# A minibinder interface on a Chloroflexota GCN5-related N-acetyltransferase

An arginine on a β-strand of the target, paired with two binder aspartates in the starting model, was the most distinctive residue of the site. The target was a GCN5-related N-acetyltransferase from Chloroflexota, and the binder was a 76-residue miniprotein. All structures, and every gain, loss or lack of change described here, were computational estimates rather than measurements.

Target sequence: MSYERQEAQPQTEKQYVFNIVGEQVALGPVHLDLTTPLHRWLNDFEVTLLSGDPLMPKSLEETRAEIEREAGGERQNHVGFIIYEHTTMRMIGIAELRQINHIHRNATYGILIGEKDCWHKGYGTETTRLILDYGFTVLGLHNVVLHTYSYNIAAQRAYTKAGFRVVGTRREAWCWGGQFYDEIIMECLSSEFESINKPIIQLPGSK

Starting binder sequence: MLSDFKFYIFFTDKNGDIKLAEYDKNGNLLKVFTDLDEGNDALKDLYSKYSDEELDELEKSMEKKFTALYGPDWRK

Modelled complex:
């Protein structure tokens, strides 16, 4: 005869650490709790077609190994964040600056919002502005570049609203479904950027 | 105000130069920007005039119109 377990009050919300808190999103360090949602996102071709991640099966083991490397600080010239929906504290995506070159003060930006019910809510635009502010004011970057695709008009809008400008294309650089698509190249310069939020870090006497 | 809505498409011409095409709400070509700074400024201005909800609705409407006018491969 089993007895009814006396349960400690379960921890219903996990406390996460955030580096940057915006109005709609919060950004924090990568950790292993990302494994399950990231594995799902990277196997959803509707998500990866827009993000530019490979249209290929990805194992849970591979996903965990990648997160372990990032959480362990093993990625060079790279800064990654988990994106949280501020109201629910749900993990909704990832954003990163990669290929950081501190001599020439440039990097490549990437974002994936994997929760589809979080699309078209301004979360991508706000995340992008927060990462640009961080890149320019904390990392001392000057030029941030991204690549998107001609068919991804919603992403082009989000990036334009965040401060990116189109500077060129790579013709027919992306192929799927028997069709070729252009890769759109967008850049943001620190001299052209104005944060819609207060700077994360202000230098003494900066204003 | 809604009669002023513009729809924009980046494209690459035969010489490999990127350009921005401007269309009215009915899908008629109005202008082609050959100066990317002017084109980027036009996009920024458009996105400042409308909410994201309005832009989502208008863009879906334009994508349907372009598919009907030019076929499913209109993005090429």
């Amino acid at each position: 005869m089993s007895y009814e377990r006396q349960e400690a009050q379960p921890q219903t919300e996990k406390q996460y650490v955030f580096n940057i808190v915006g109005e709609q999103v919060a950004l924090g360090p990568v950790h292993l709790d990302l494994t399950t949602p990231l594995h799902r996102w990277l196997n959803d071709f509707e998500v990866t077609l827009l993000s530019g991640d490979p249209l290929m099966p990805k194992s849970l083991e591979e996903t965990r190994a990648e997160i372990e490397r990032e959480a362990g600080g093993e990625r060079q010239n790279h800064v990654g964040f988990i994106i949280y929906e501020h109201t629910t504290m749900r993990m909704i995506g990832i954003a990163e600056l990669r290929q950081i070159n501190h001599i020439h003060r440039n990097a490549t930006y990437g974002i994936l919002i994997g929760e589809k019910d979080c699309w078209h809510k301004g979360y991508g635009t706000e995340t992008t502005r927060l990462i640009l502010d961080y890149g320019f004011t904390v990392l001392g970057l000057h030029n941030v570049v991204l690549h998107t695709y001609s068919y991804n008009i919603a992403a082009q809008r989000a990036y334009t609203k965040a401060g990116f400008r189109v500077v060129g294309t790579r013709r027919e650089a992306w192929c799927w479904g028997g069709q070729f698509y252009d890769e759109i190249i967008m850049e943001c310069l620190s001299s052209e950027f104005e944060s819609i939020n207060k700077p994360i870090i202000q230098l003494p006497g900066s204003k | 105000m809604l009669s002023d809505f513009k729809f924009y498409i980046f494209f690459t011409d035969k010489n490999g130069d990127i350009k921005l095409a401007e269309y009215d709400k009915n899908g008629n070509l109005l202008k082609v920007f050959t100066d990317l700074d002017e084109g980027n400024d036009a996009l920024k201005d458009l996105y400042s005039k409308y909410s994201d909800e309005e832009l989502d609705e208008l863009e879906k409407s334009m994508e349907k119109k372009f598919t009907a006018l030019y076929g499913p491969d209109w993005r090429k």

That arginine, Arg165, began a stretch of target strand running to Thr169, which was covered by the binder's first helix and its two strands. The binder's second helix faced the target's His120, Arg157 and Lys161, and its C-terminal tail lay near the target's Tyr151 and Gln179. Each step made one swap in the current lead, the best design up to that point, and was judged against it.

## The first helix and first strand

The first step put tyrosine in place of Asp37, a residue of the binder's first helix that formed a salt bridge and a backbone hydrogen bond with the target's Arg165. The swap appeared detrimental to predicted binding and was dropped. No reliable pose was obtained, so the tyrosine's contacts could not be described. Losing a negative charge beside the arginine was a plausible but unconfirmed cause.

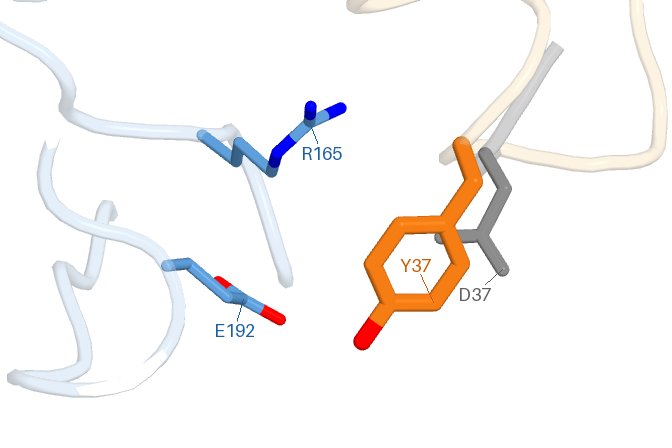
Tyrosine (orange) in place of binder Asp37 (gray), with the target's Arg165 and Glu192 in blue. The close-ups each come from a single predicted structure, whose polar contacts are dashed; some don't hold up in repeat predictions, and the text doesn't count them.

Next came tryptophan in place of Phe10, which projected from the binder's first strand onto the target's Val166. This likely made the design a tighter binder, and it became the current lead. Tryptophan rested on the same valine, and its larger ring system may have covered that nonpolar side chain more fully.

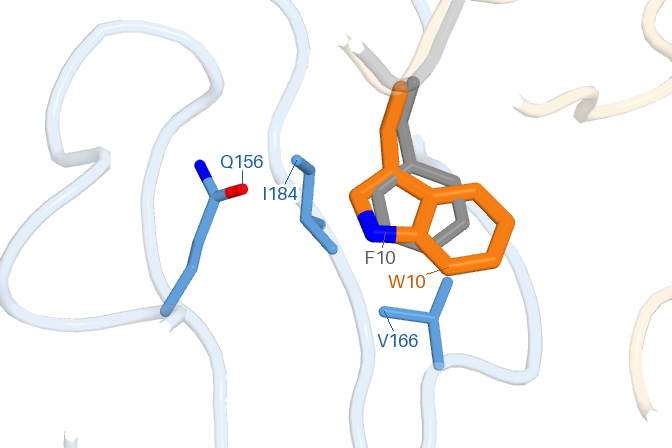
Tryptophan in place of binder Phe10, with target Gln156, Val166 and Ile184.

The neighboring position received lysine in place of Ile9, which had no consistent contact with the target. Swapped into the current lead, lysine boosted predicted binding and was kept alongside Trp10. It only grazed the target's Ser150, too little to explain the gain. A long, flexible side chain with a charged tip may have suited the edge of the interface better than a branched hydrophobic one.

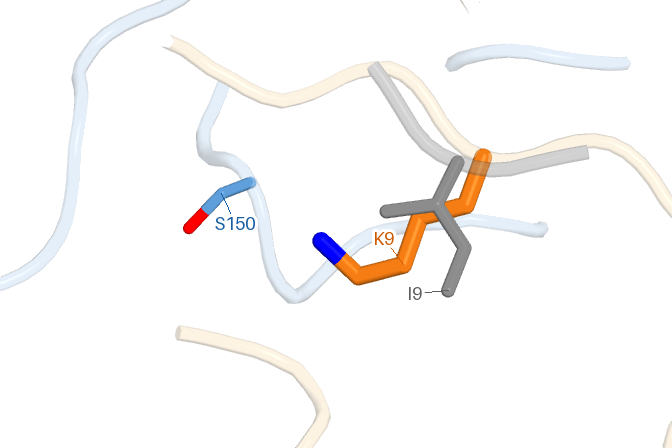
Lysine in place of binder Ile9, with target Ser150.

## The strands and the C-terminal tail

On the binder's second strand, glycine was tried in place of Ile18, which lay across the target's Val166, Gly168, Thr169 and Ile184. The swap likely left complex formation unaffected and was not adopted. Glycine retained only a faint contact with Thr169, while the binder's Thr12 gained a backbone hydrogen bond to the target's Asp182. That bond may have offset the lost packing, or the isoleucine may have contributed less than its contacts suggested.

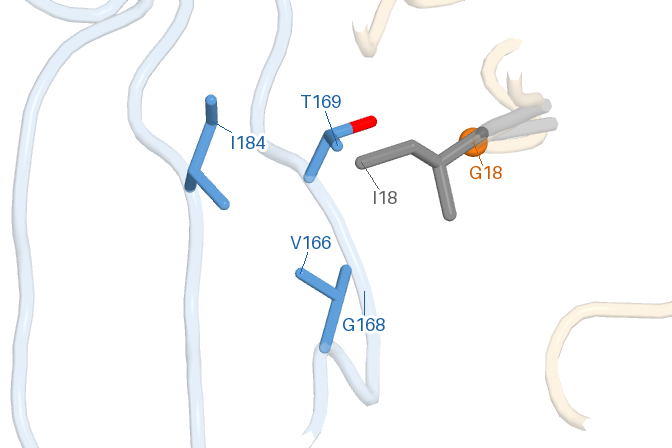
Glycine in place of binder Ile18, with target Val166, Gly168, Thr169 and Ile184.

The following step put isoleucine in place of Thr12, a first-strand residue that hydrogen-bonded to the target's Thr169 and Asp182 and leaned on Thr169 and Arg171. It appeared inconsequential for predicted binding, and threonine stayed. Isoleucine made nonpolar contact with Thr169 and Asp182 without the hydrogen bonds. Both side chains are β-branched, so shape may have mattered more here than the hydroxyl group.

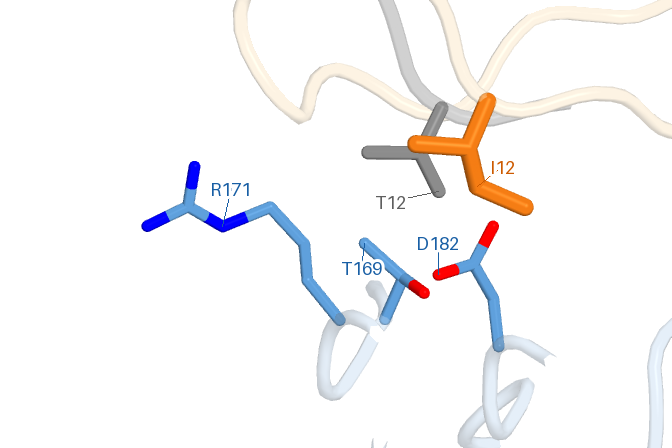
Isoleucine in place of binder Thr12, with target Thr169, Arg171 and Asp182.

At the binder's C-terminus, isoleucine was introduced in place of Lys76, which brushed the target's Ser150, Gln179, Phe180, Tyr181 and Asp182. This likely made for a looser binder, and the current lead was retained. Isoleucine settled against Tyr181 alone, and the binder's Thr12 no longer packed against the target's Thr169. Lysine's reach and charge probably suited this largely polar patch, with its nearby aspartate, better.

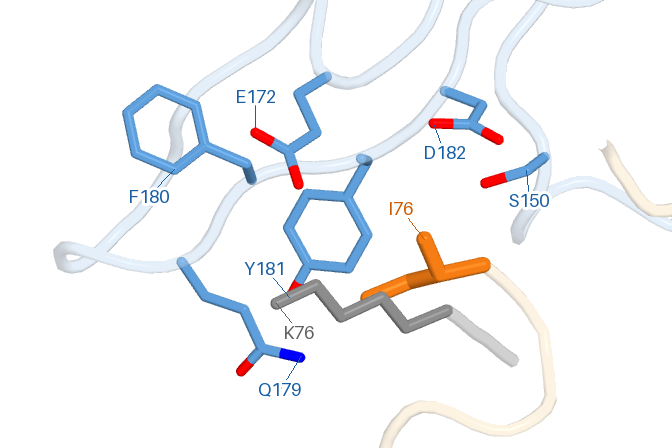
Isoleucine in place of binder Lys76, with target Ser150, Glu172, Gln179, Phe180, Tyr181 and Asp182.

## The second helix and second strand

In the binder's second helix, glutamate was tested in place of Asp52, which formed a salt bridge with the target's Lys161. The change did not appreciably alter predicted binding and was not carried forward. Glutamate kept that bridge, packed against the lysine and also paired with the target's Arg157. The extra contacts brought no net benefit, perhaps because the charge was already present and the longer chain cost more to hold in place.

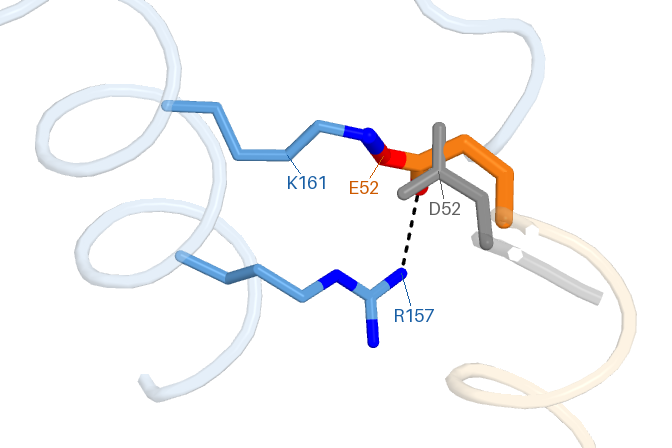
Glutamate in place of binder Asp52, with target Arg157 and Lys161.

One helical turn along, phenylalanine went in place of Leu55, which rested against the target's Arg157. The swap likely disfavored complex formation and was discarded. The ring still lay on Arg157, and the binder's Arg75 gained a hydrogen bond to the backbone of the target's Tyr151. However, packing was lost between binder Thr12 and target Thr169, and between binder Ile18 and target Val166, suggesting that the bulkier residue shifted the binder's seating.

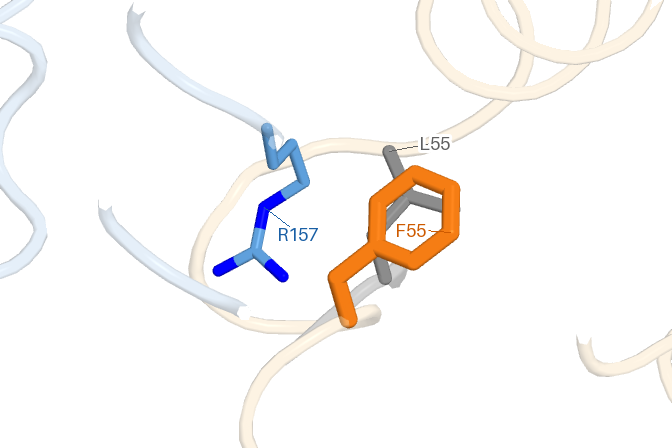
Phenylalanine in place of binder Leu55, with target Arg157.

Back on the second strand, lysine was tried in place of Ile18, which still covered the target's Val166, Gly168, Thr169 and Ile184. It appeared strongly detrimental to predicted binding, and isoleucine remained. Of those partners, lysine kept only Thr169, which in turn lost its packing with the binder's Thr12. In the binder's tail, Arg75 replaced Trp74 against the target's Ile153. Since glycine had been tolerated, lost packing at position 18 was an insufficient explanation, and a long, charged side chain over a mostly nonpolar patch was the likelier problem.

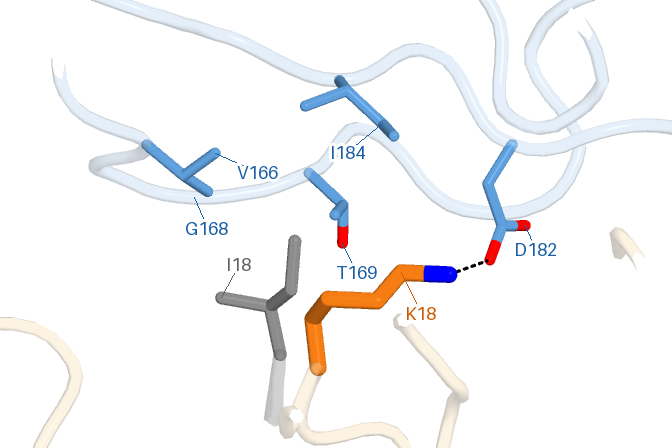
Lysine in place of binder Ile18, with target Val166, Gly168, Thr169, Asp182 and Ile184.

The same strand then received aspartate in place of Gly16, which made only glancing contact with the target's Thr169 and Arg171. The result was likely a looser binder than the current lead and was set aside. Aspartate packed against Arg171 and formed a salt bridge with it, but binder Thr12 lost its packing on target Thr169, as did binder Ile18 on target Val166. Glycine may have permitted a backbone shape or close approach worth more than the new ion pair.

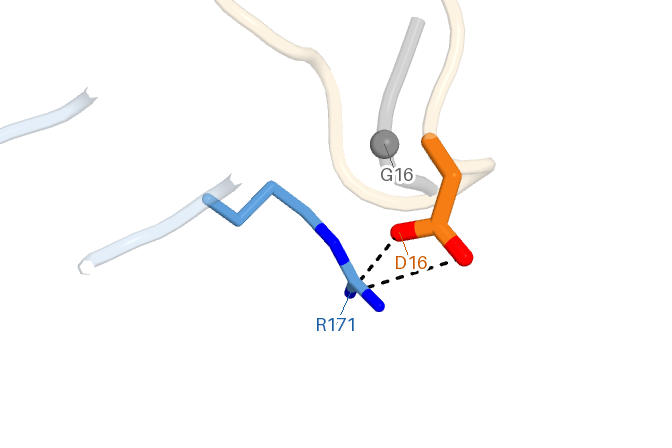
Aspartate in place of binder Gly16, with target Arg171.

## The second helix and first strand

The next step put tryptophan in place of Asp56. This second-helix residue lay against the target's His120, hydrogen-bonded to it and formed a salt bridge with the target's Arg157. The swap greatly boosted predicted binding and joined Lys9 and Trp10 in the current lead. Tryptophan gave up both polar interactions but still packed against His120, where an indole could offer a broad ring-to-ring contact. Elsewhere, the binder's Phe7 and Lys9 came to rest on the target's Ile153, and its Leu36 on the target's Val166, while binder Thr12 lost its hydrogen bond and packing with target Thr169. Part of the gain may therefore have come from a reseating of the whole binder.

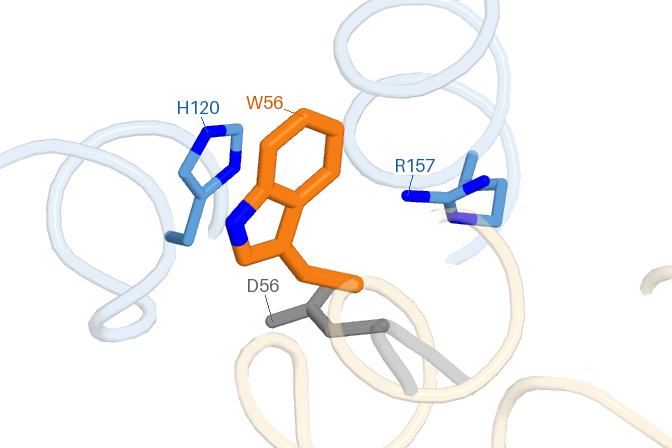
Tryptophan in place of binder Asp56, with target His120 and Arg157.

In this background, isoleucine was tested in place of the binder's Lys9, which now lay against the target's Ile153. The swap likely disfavored complex formation by a wide margin, so lysine stayed. Isoleucine again found no lasting partner. The binder's Ile18 and Leu36 also lost contact with the target's Val166, and Ile18 with the target's Ile184. Lysine thus fared better in both backgrounds, here possibly because its long hydrocarbon stem could reach Ile153 while its charge remained solvated.

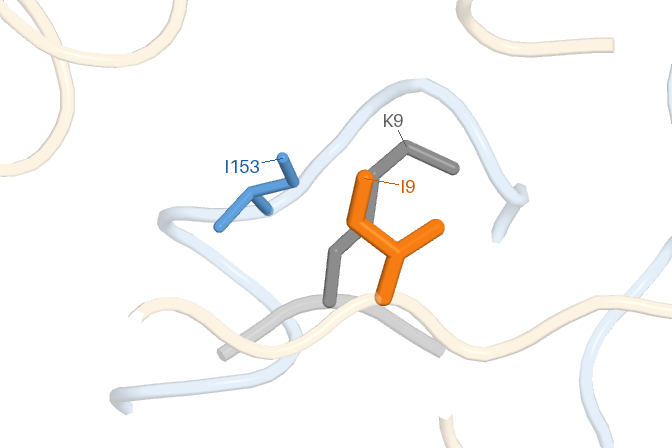
Isoleucine in place of binder Lys9, with target Ile153.

Serine was then introduced in place of the binder's Trp56, which packed against the target's His120. It appeared highly detrimental to predicted binding and was not kept. Serine still touched His120, and polar links formed from binder Thr12, Asp52 and Arg75 to target Thr169, Arg157 and Ser150, respectively. Yet the binder's Phe7 and Lys9 left the target's Ile153, and its Ile18 left the target's Ile184. With both aspartate and serine inferior to tryptophan, a large ring at this position seemed to support nonpolar packing across the interface.

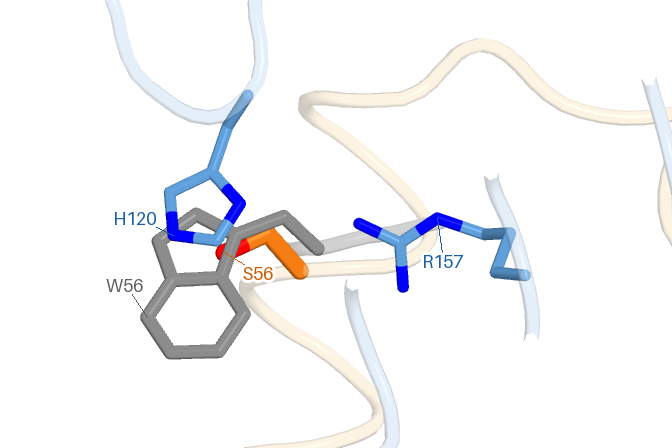
Serine in place of binder Trp56, with target His120 and Arg157.

On the first strand, glutamate went in place of the binder's Phe7, which rested on the target's Ile153. This likely made a much looser binder, and phenylalanine was retained. Glutamate had no persistent contact with the target. The binder's Arg75 came away from the target's Tyr151 and Ile153, and binder Ile18 from target Ile184, although binder Thr12 regained its hydrogen bond to target Thr169. A carboxylate was presumably a poor substitute for an aromatic ring against the hydrophobic Ile153.

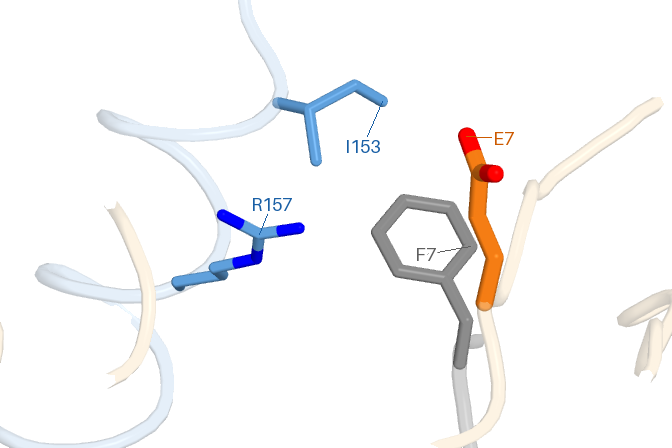
Glutamate in place of binder Phe7, with target Ile153 and Arg157.

In the second helix, tryptophan was tried in place of the binder's Glu53, which lay against the target's Lys121 and shared a main-chain hydrogen bond with the target's His120. Swapped into the current lead, it sharply impaired predicted binding and was dropped. The main-chain bond survived, but the Lys121 contact did not. Binder Ile18, Asp52 and Glu59 also lost packing with target Ile184, Lys161 and Arg157, respectively. An acidic side chain probably complemented this basic surface better than a bulky, neutral ring.

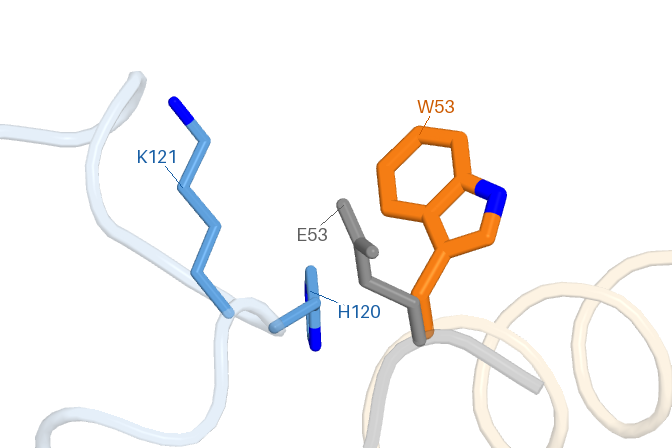
Tryptophan in place of binder Glu53, with target His120 and Lys121.

The adjacent position received threonine in place of the binder's Asp52. In the current lead, this aspartate nestled against the target's His120, Gly122 and Lys161, with a hydrogen bond to Thr125 and a salt bridge to Lys161. The swap likely disfavored complex formation strongly and was not adopted. Threonine packed against His120, Lys121 and Gly122 but made neither polar interaction. The binder's Tyr47 gained a backbone hydrogen bond to the target's Lys161, while binder Phe7 and Lys9 lost target Ile153 and binder Ile18 lost target Ile184. Given the earlier tolerance of glutamate, the carboxylate seemed to be the important feature.

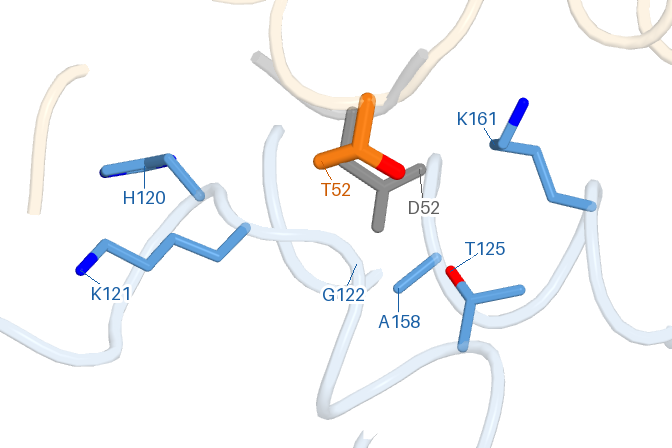
Threonine in place of binder Asp52, with target His120, Lys121, Gly122, Thr125, Ala158 and Lys161.

## The complete interface

The best design overall carried lysine in place of Ile9, tryptophan in place of Phe10 and tryptophan in place of Asp56. It was predicted to bind far better than the starting design, and its interface was modelled with confidence.

Final binder sequence: MLSDFKFYKWFTDKNGDIKLAEYDKNGNLLKVFTDLDEGNDALKDLYSKYSDEELWELEKSMEKKFTALYGPDWRK

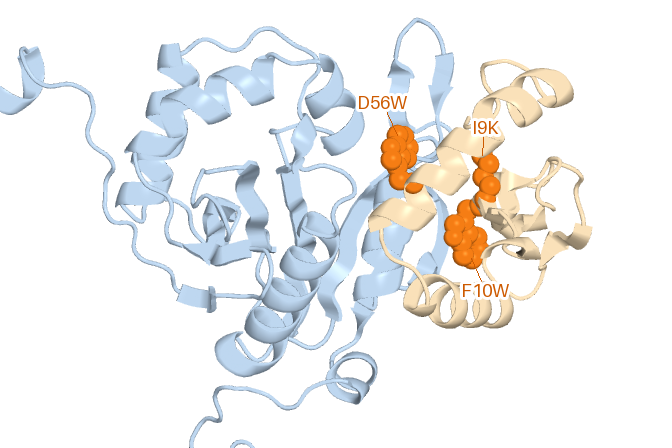
The final complex, with the target in pale blue, the binder in pale orange and side chains that differ from the start as orange spheres.

For this target, the predictions favored aromatic binder residues at three places: tryptophan at position 56 against the target's His120, tryptophan at position 10 against its Val166, and phenylalanine at position 7 against its Ile153, supported by lysine at position 9. They also favored acidic binder residues opposite the target's basic ones, with position 52 facing Lys161, position 53 facing Lys121 and, less certainly, position 37 facing Arg165. Leucine at binder position 55, glycine at 16 and lysine at 76 each fared better than the one alternative tried, whereas position 12 accepted threonine or isoleucine and position 18 accepted isoleucine or glycine.

The predictions argued against lysine at binder position 18, glutamate at 7, isoleucine at 9, small polar residues at 56 and loss of the acids at 52 and 53. They gave no general reward for added bulk or extra salt bridges, and tended to favor designs that kept their nonpolar packing on the target's Ile153, Val166 and Ile184.